Client: The target is a PTS EIIB type-3 domain-containing protein from Clostridia, with this sequence: MKKIVLLCNGGLSTGILVKKMKASADATSYDCEISAAPVADAEVVGAEADIILLGPQVRFQMEVVKKQVSCPVVSIDPMAYGTMNGEKVLNQARKEMGD

The starting minibinder is: DEVIRRIENALKDRSRDAWTIDVPEVDEDLIRRVREFLERNYSNVRRLSRKEIEELSKSGDVKGVLEFTKDGRKAFAFFRKNEEIRKIFLVILN

Modelled complex:
């Protein structure tokens, strides 16, 4: 079971995206946990994460986040984020994890 | 126009490439006003077709997308609305 964590600066858009990613995972029987947290929580939530996905609005903090975690850190495709395409974001995460 | 001012300020900020702007309403008037602003200040402004939006997302939350060019970089304004959100997501691609 893979643990996927989205880091953001807060807001309802990330929660909607997580919900859509969960729907895509369920539809394809992909065994994972998907959650969101503020970027300030990166060290704590990253300790158990298999991948960190950065919201586009916080991608400027990527190098700071990478120093705080040991898992891969990637920025969410801005087109997928802008359209709330949970399937594409989940597929991006799976590709980065080698799944 | 407070929304246009916020978009203008965001696009002048060279330290970032993406912004979310909360708006009081997402409707055709907002999209038209933003399009007119972009046409005055940037190049290659166009609104994506319904088919193009459907190729990007099936959700229906995206009420419109404007494409434009800023300093040679492709950029987008996504107009998003559902029961929980009324937002513009503004992004400049590499």
């Amino acid at each position: 079971m893979k643990k996927i964590v989205l880091l953001c600066n807060g807001g309802l858009s990330t929660g909607i995206l997580v919900k859509k990613m969960k729907a895509s995972a369920d539809a394809t029987s992909y065994d994972c946990e998907i959650s969101a947290a503020p970027v300030a929580d990166a060290e704590v939530v990253g300790a158990e994460a298999d991948i960190i996905l950065l919201g586009p609005q916080v991608r400027f903090q990527m190098e700071v986040v990478k120093k705080q975690v040991s898992c891969p850190v990637v920025s969410i495709d801005p087109m997928a984020y802008g359209t709330m395409n949970g399937e594409k974001v989940l597929n991006q995460a799976r590709k980065e994890m080698g799944d | 126009d407070e929304v246009i001012r916020r978009i203008e300020n965001a696009l002048k900020d060279r330290s970032r490439d993406a912004w979310t702007i909360d708006v009081p309403e997402v409707d055709e008037d907002l999209i038209r006003r933003v399009r007119e602003f972009l046409e005055r200040n940037y190049s290659n402004v166009r609104r994506l077709s319904r088919k193009e939006i459907e190729e990007l997302s099936k959700s229906g939350d995206v009420k419109g997308v404007l494409e434009f060019t800023k300093d040679g970089r492709k950029a987008f304004a996504f107009f998003r609305k559902n029961e929980e959100i009324r937002k513009i997501f503004l992004v400049i691609l590499n």

Consultant: Every structure and binding effect here, however plausible, is computed rather than measured.

Client: The first trial puts L56F and F78N into the binder. Would this variant lose grip on the target?

Consultant: Yes, its predicted grip loosens greatly. In the starting design, binder residues Leu56 and Phe78 rest against the target's Met79 and Thr83, and Phe78 also covers the target's Gly82. The variant cannot be placed reliably. Swapping a large nonpolar ring for a small amide may be the cause, but the replacements aren't separated. The starting design remains the baseline.

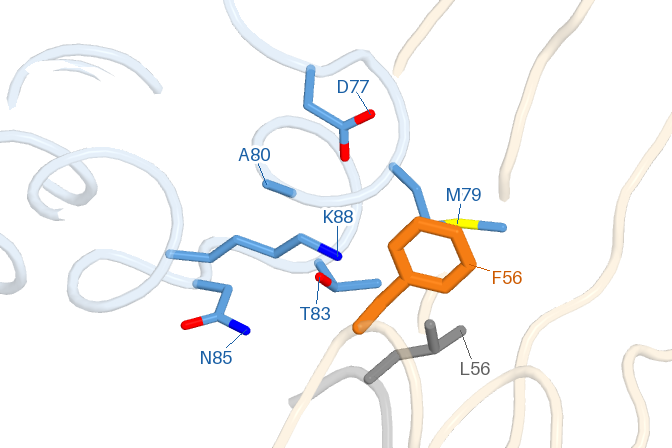
L56F near target Met79, Thr83 and Asn85, with the old side chain gray, the new one orange and target residues blue. Only one of the repeated predictions is pictured each time, with dashes for its possible hydrogen bonds; some don't hold up in repeat predictions, and the text doesn't count them.

Client: Will K63P with V65I let the binder engage the target more strongly?

Consultant: Yes, more strongly in the predictions, and this becomes the baseline. Binder loop position 63 makes no lasting contact either way, while Ile65, on the second strand, just grazes target Thr83. Elsewhere, the binder's Asp61 and Ile85 gain contact with target Met84, and its Lys87 with target Ser13. Proline may stiffen the loop, though neither replacement can take sole credit.

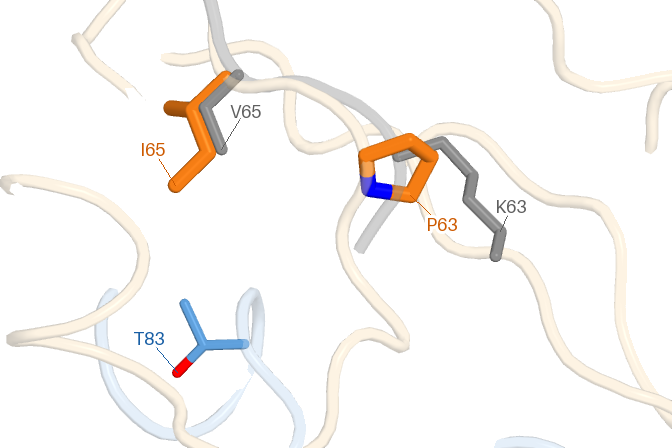
V65I and K63P, shown with target Thr83.

Client: Is D61N with F78E deleterious to binding?

Consultant: Yes, it is predicted to be severely deleterious, with no dependable bound arrangement. In the baseline, binder Asp61 forms a salt bridge with target Lys20, which neutral asparagine cannot do. Glutamate also puts a charge where the binder's Phe78 covers target Met79 and Gly82, and burying it there is probably costly.

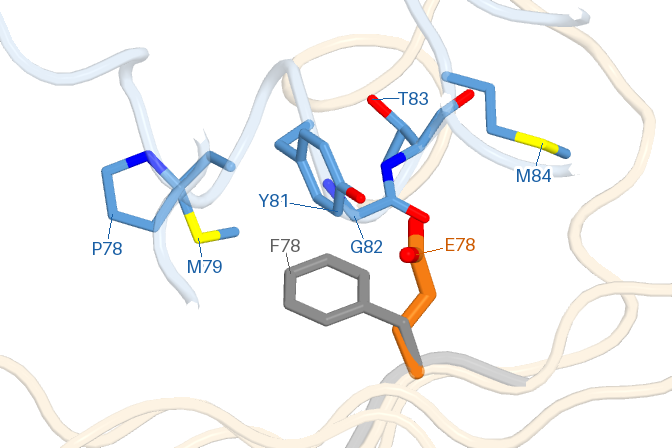
F78E laid onto the earlier design's pose, beside target Met79, Gly82 and Thr83.

Client: Does L56N with F76E raise, lower or preserve binding?

Consultant: It lowers predicted binding. The binder's Asn56 keeps leucine's contacts with target Met79 and Thr83 and adds a hydrogen bond to target Lys88. However, Glu76 on the binder's third strand hardly reaches that methionine, which phenylalanine lay against. Exchanging that nonpolar cover for a charge is the likelier problem.

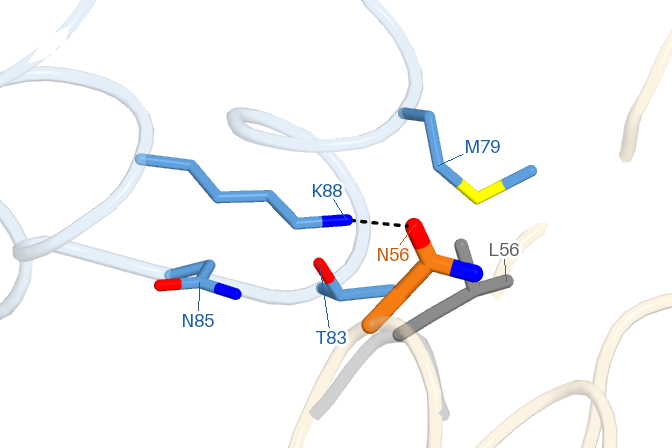
L56N among target Met79, Thr83, Asn85 and Lys88.

Client: Tell me whether A18Y with V91W improves affinity.

Consultant: No, computed affinity drops sharply. Both larger side chains keep their partners: binder Tyr18 meets target Pro56 and Gln57, and binder Trp91 meets target Pro78. But the binder's Arg16 leaves target Phe60, its Thr20 loses a hydrogen bond to target Gln57, and its Lys87 leaves target Ser13. The added bulk may push the binder's strands out of position.

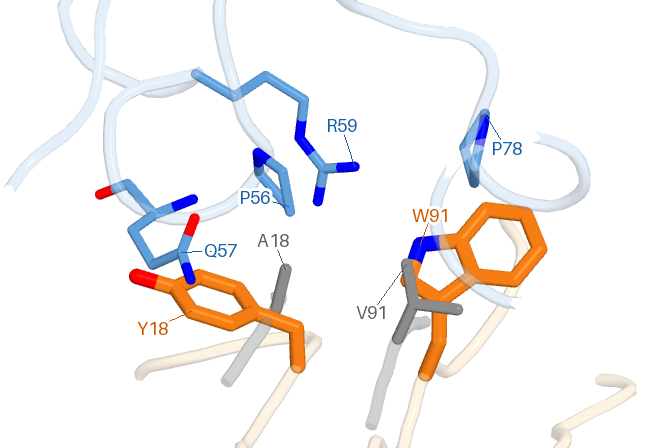
A18Y and V91W with target Pro56, Gln57, Arg59 and Pro78.

Client: Would a variant with D61R and F89L lose grip?

Consultant: Yes, its modelled grip loosens. Binder Arg61 gives up aspartate's salt bridge to target Lys20 and its contact with target Met84. On the fourth strand, binder Leu89 keeps target Tyr81 but trades the target's Pro56 and Gly82 for Gln57. Reversing the charge near a lysine is a plausible cause, although this trial doesn't isolate it.

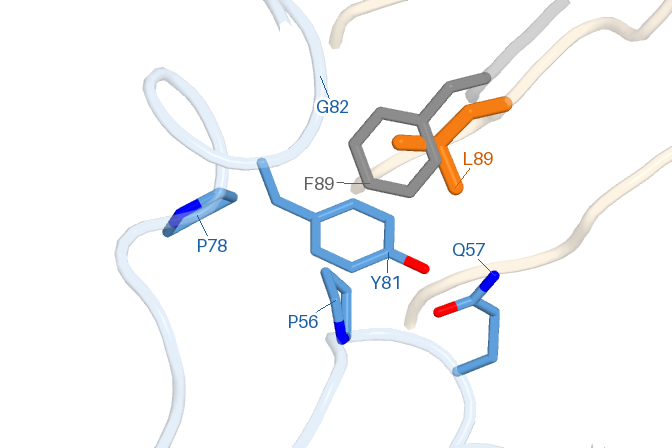
F89L beside target Pro56, Gln57, Tyr81 and Gly82.

Client: Will R50E with I85L make the binder engage more strongly?

Consultant: No, it is expected to engage about as strongly, so the baseline stays. Binder position 50, on the third helix, has no stable target contact with either charge. Binder Leu85 retains target Ile16 but drops isoleucine's contacts with target Leu12 and Met84. This nonpolar patch seems to tolerate some reshaping.

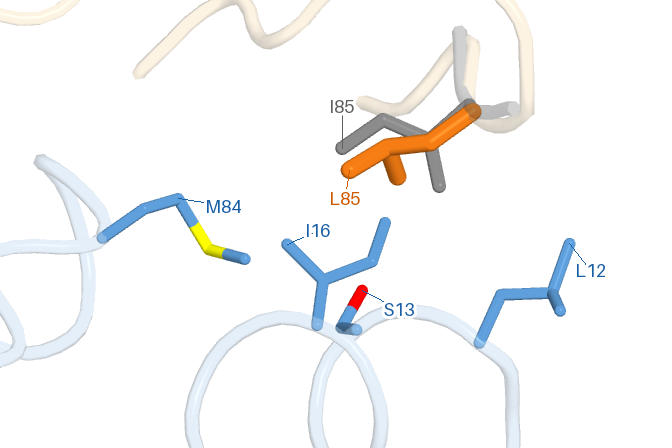
I85L near target Leu12, Ile16 and Met84.

Client: Does the trial of F76Y with F78T raise, lower or preserve binding?

Consultant: It lowers computed binding. Binder Tyr76 still lies against target Met79, but binder Thr78 loses that methionine and only brushes the target's Gly82 and Thr83. The binder's Leu56 also slips off target Thr83. Threonine is probably too small to cover the surface that the ring does.

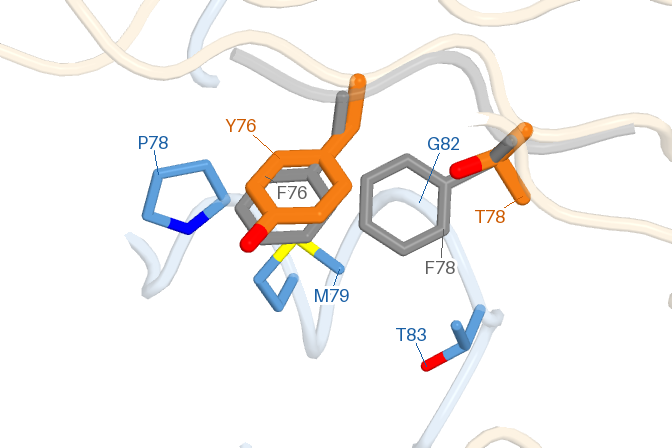
F78T and F76Y with target Met79, Gly82 and Thr83.

Client: Does V62S with F78Y improve affinity?

Consultant: No, predicted affinity falls steeply. Binder Ser62 loses valine's contact with target Thr83, and the binder's Asp61 and Ile85 come away from target Met84. Binder Tyr78 keeps phenylalanine's partners, so the contacts show no fault there. The lost valine packing, an awkwardly buried tyrosine hydroxyl, or both could be responsible.

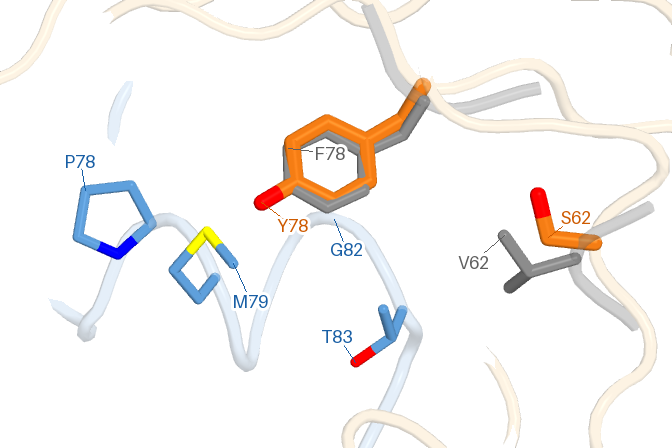
F78Y and V62S beside target Met79, Gly82 and Thr83.

Client: If F78Y were paired with T20Q, would the binder lose grip?

Consultant: Yes, its expected grip loosens greatly. Binder Gln20 exchanges threonine's hydrogen bond to target Gln57 for bonds to the target's Ser13 and Tyr81, while binder Tyr78 again keeps the ring's contacts. These contacts don't explain such a loss. With F78Y common to this trial and the previous one, the hydroxyl is suspect, though unproven.

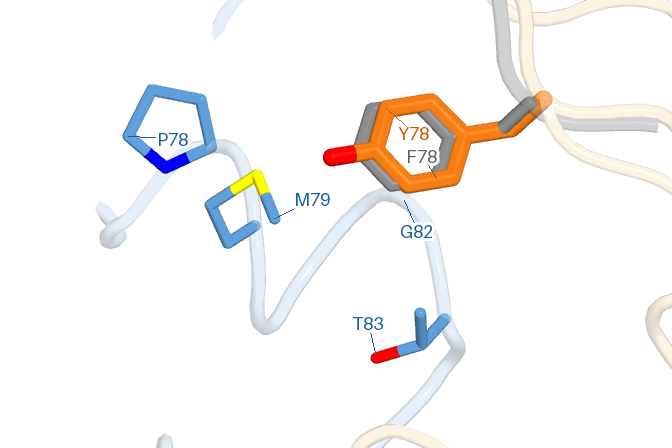
F78Y with target Pro78, Met79, Gly82 and Thr83.

Client: Will S57L with F89A give stronger engagement?

Consultant: No, predicted engagement is far weaker, and no trustworthy complex emerges. In the baseline, the binder's loop residue Ser57 hydrogen-bonds to the backbone of target Thr83, which a leucine side chain cannot do. Alanine removes the binder ring that spans target Pro56, Tyr81 and Gly82, probably leaving a gap. Either loss could matter.

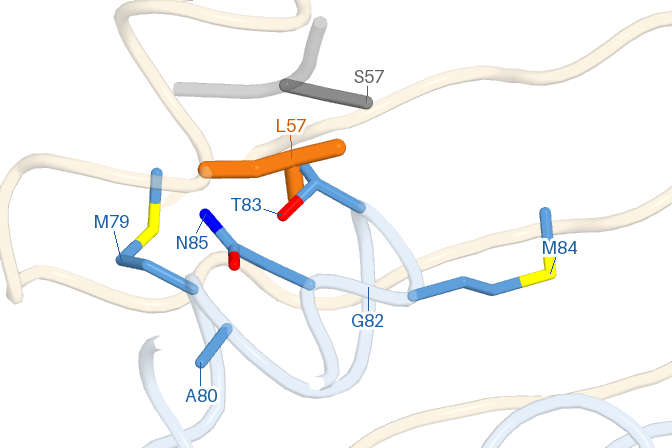
S57L laid onto the earlier design's pose, near target Thr83, Met84 and Asn85.

Client: Is F89Q with I92D deleterious?

Consultant: Yes, highly deleterious in the predictions, which settle on no reliable placement. Glutamine puts a polar group into the space that binder Phe89 fills. Binder Ile92 bonds to target Arg59 through its backbone, which aspartate could also do in principle, but aspartate suits strands poorly and may unsettle this one.

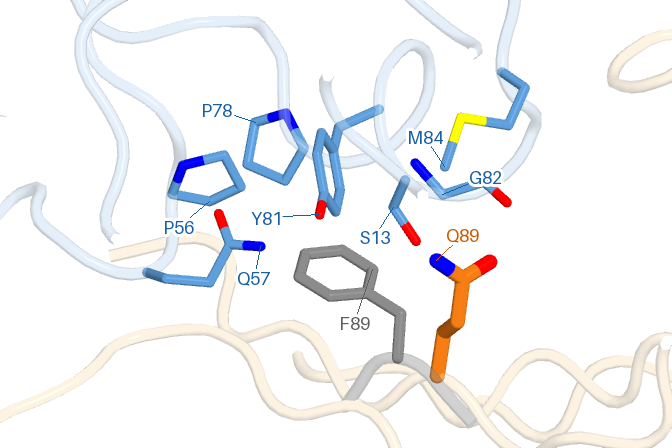
F89Q among target Pro56, Gln57, Tyr81 and Gly82.

Client: Does L56Q with F76L raise, lower or preserve binding?

Consultant: It preserves modelled binding, and the baseline is unchanged. Binder Gln56 keeps leucine's contacts with target Met79 and Thr83 and its backbone bond to target Asn85, adding a hydrogen bond to target Lys88. Binder Leu76 only skims target Met79, as glutamate did. That suggests the earlier F76E variant suffers more from charge than from losing the ring, though the accompanying replacements differ.

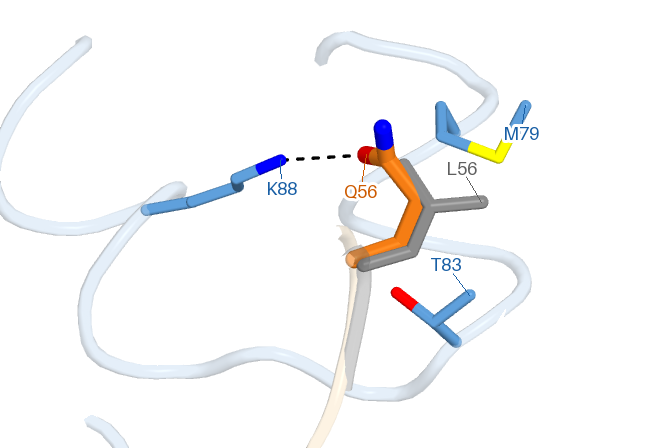
L56Q beside target Met79, Thr83 and Lys88.

Client: Tell me whether T20H with S57Q improves affinity.

Consultant: No, computed affinity is steady, and neither is carried forward. Binder His20 keeps the hydrogen bond to target Gln57, adds one to target Ser13 and leans on target Tyr81. The binder's own Gln57 still touches target Thr83 but lacks serine's bond to its backbone. The gains and losses may cancel.

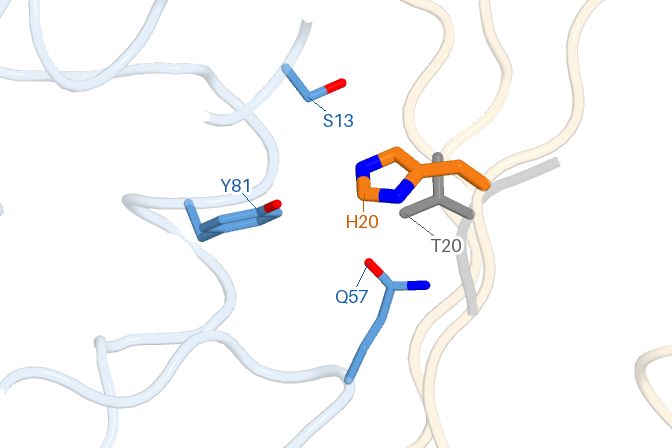
T20H with target Ser13, Gln57 and Tyr81.

Client: Would a variant with T69E and K87N lose grip?

Consultant: No, its predicted grip tightens greatly, and it becomes the baseline. Binder Lys87 merely rests against target Ser13, whereas Asn87 hydrogen-bonds to it. A short, neutral amide plausibly suits that hydroxyl better than a long, charged chain. Binder position 69 has no lasting contact before or after, but glutamate could help indirectly, so the credit belongs to the pair.

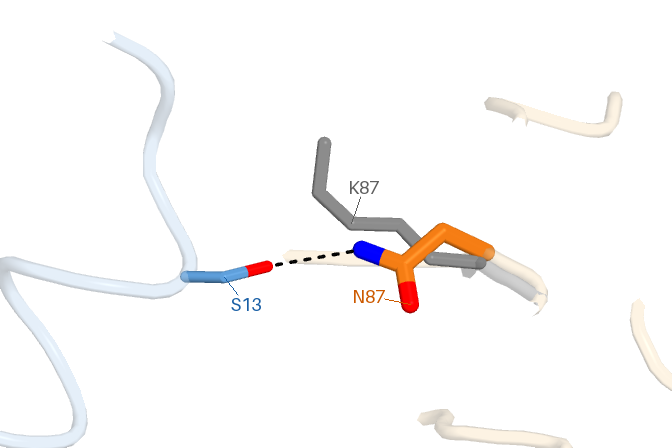
K87N beside target Ser13.

Client: Will N87T with F89Y let this baseline engage more strongly?

Consultant: No, less strongly, as modelled. Binder Thr87 scarcely reaches target Ser13 and loses the hydrogen bond. Binder Tyr89 keeps phenylalanine's partners, but the backbone bond from binder Ile92 to target Arg59 disappears. This fits a useful role for the asparagine, although the added tyrosine hydroxyl may also cost something.

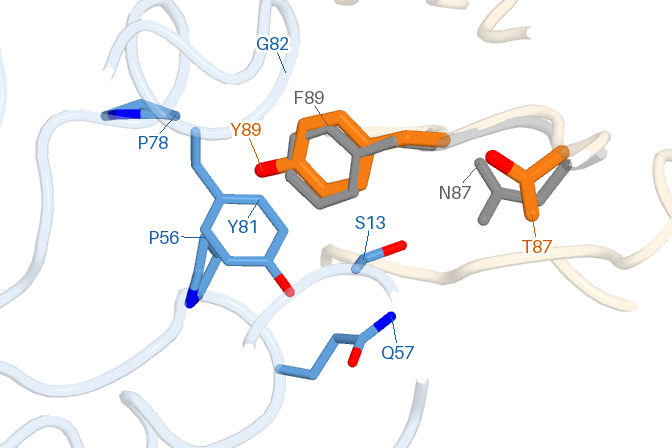
F89Y and N87T with target Ser13, Pro56, Tyr81 and Gly82.

Client: Is E55R with V62L deleterious?

Consultant: No, it is predicted to be neutral, and the baseline stays. Binder position 55 holds no steady contact with either charge, and binder Leu62 meets target Thr83 as valine does. The bond from binder Ile92 to target Arg59 is lost here too, so it appears dispensable.

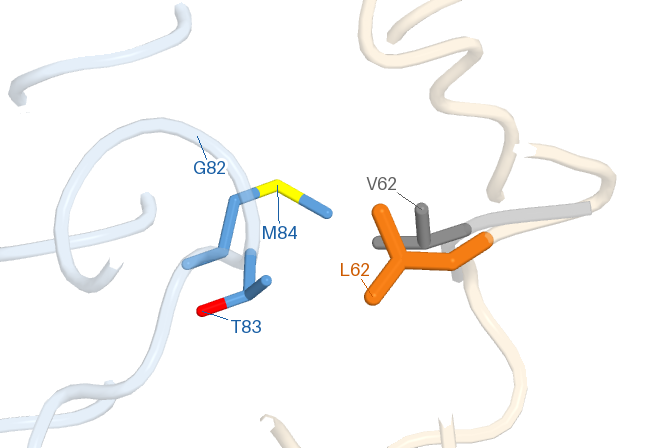
V62L near target Gly82, Thr83 and Met84.

Client: Does V62I with F89L raise, lower or preserve binding?

Consultant: It preserves expected binding and is not adopted. Binder Ile62 stays against target Thr83. Binder Leu89 again keeps target Tyr81 while shifting from the target's Pro56 and Gly82 to Gln57. A sizeable nonpolar side chain therefore seems sufficient, which points toward D61R in the earlier F89L trial, though the baseline has since changed.

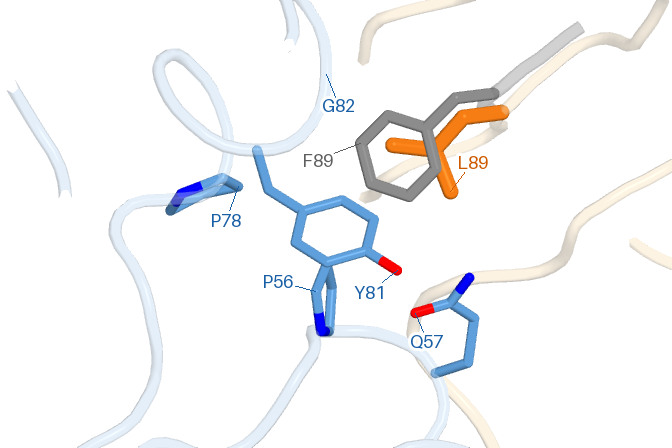
F89L among target Pro56, Gln57, Tyr81 and Gly82.

Client: Which design is best overall?

Consultant: The one carrying K63P, V65I, T69E and K87N, which has a confidently modelled interface and is predicted to bind far better than the start. Its sequence is: DEVIRRIENALKDRSRDAWTIDVPEVDEDLIRRVREFLERNYSNVRRLSRKEIEELSKSGDVPGILEFEKDGRKAFAFFRKNEEIRNIFLVILN

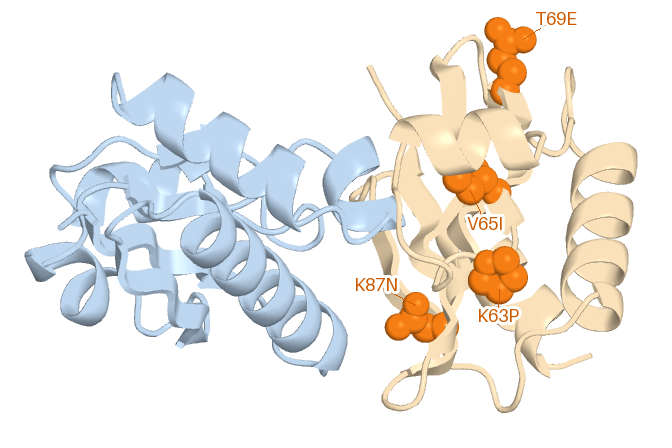
The whole final complex, with the target pale blue, the binder pale orange and the side chains that differ from the start as orange spheres.

Client: What does this target want from a binder?

Consultant: The predictions favor nonpolar cover over the target's stretch from Pro78 to Thr83, though paired replacements make each assignment an inference. On the binder, that means phenylalanine at 78, phenylalanine or leucine at 76 and 89, and valine, isoleucine or leucine at 62. Around this core, they favor binder Asn87 bonding to target Ser13 and binder Asp61 pairing with target Lys20. The binder's Pro63, Ile65 and Glu69 accompany the gains with little or no direct contact, while its positions 20, 56, 57 and 85 accept some variation.

The predictions argue against small, polar or charged residues at binder position 78, and even against tyrosine there. They also disfavor variants with a negative charge at 76, a positive charge at 61, serine at 62, alanine or glutamine at 89, or bulky rings at 18 and 91 together.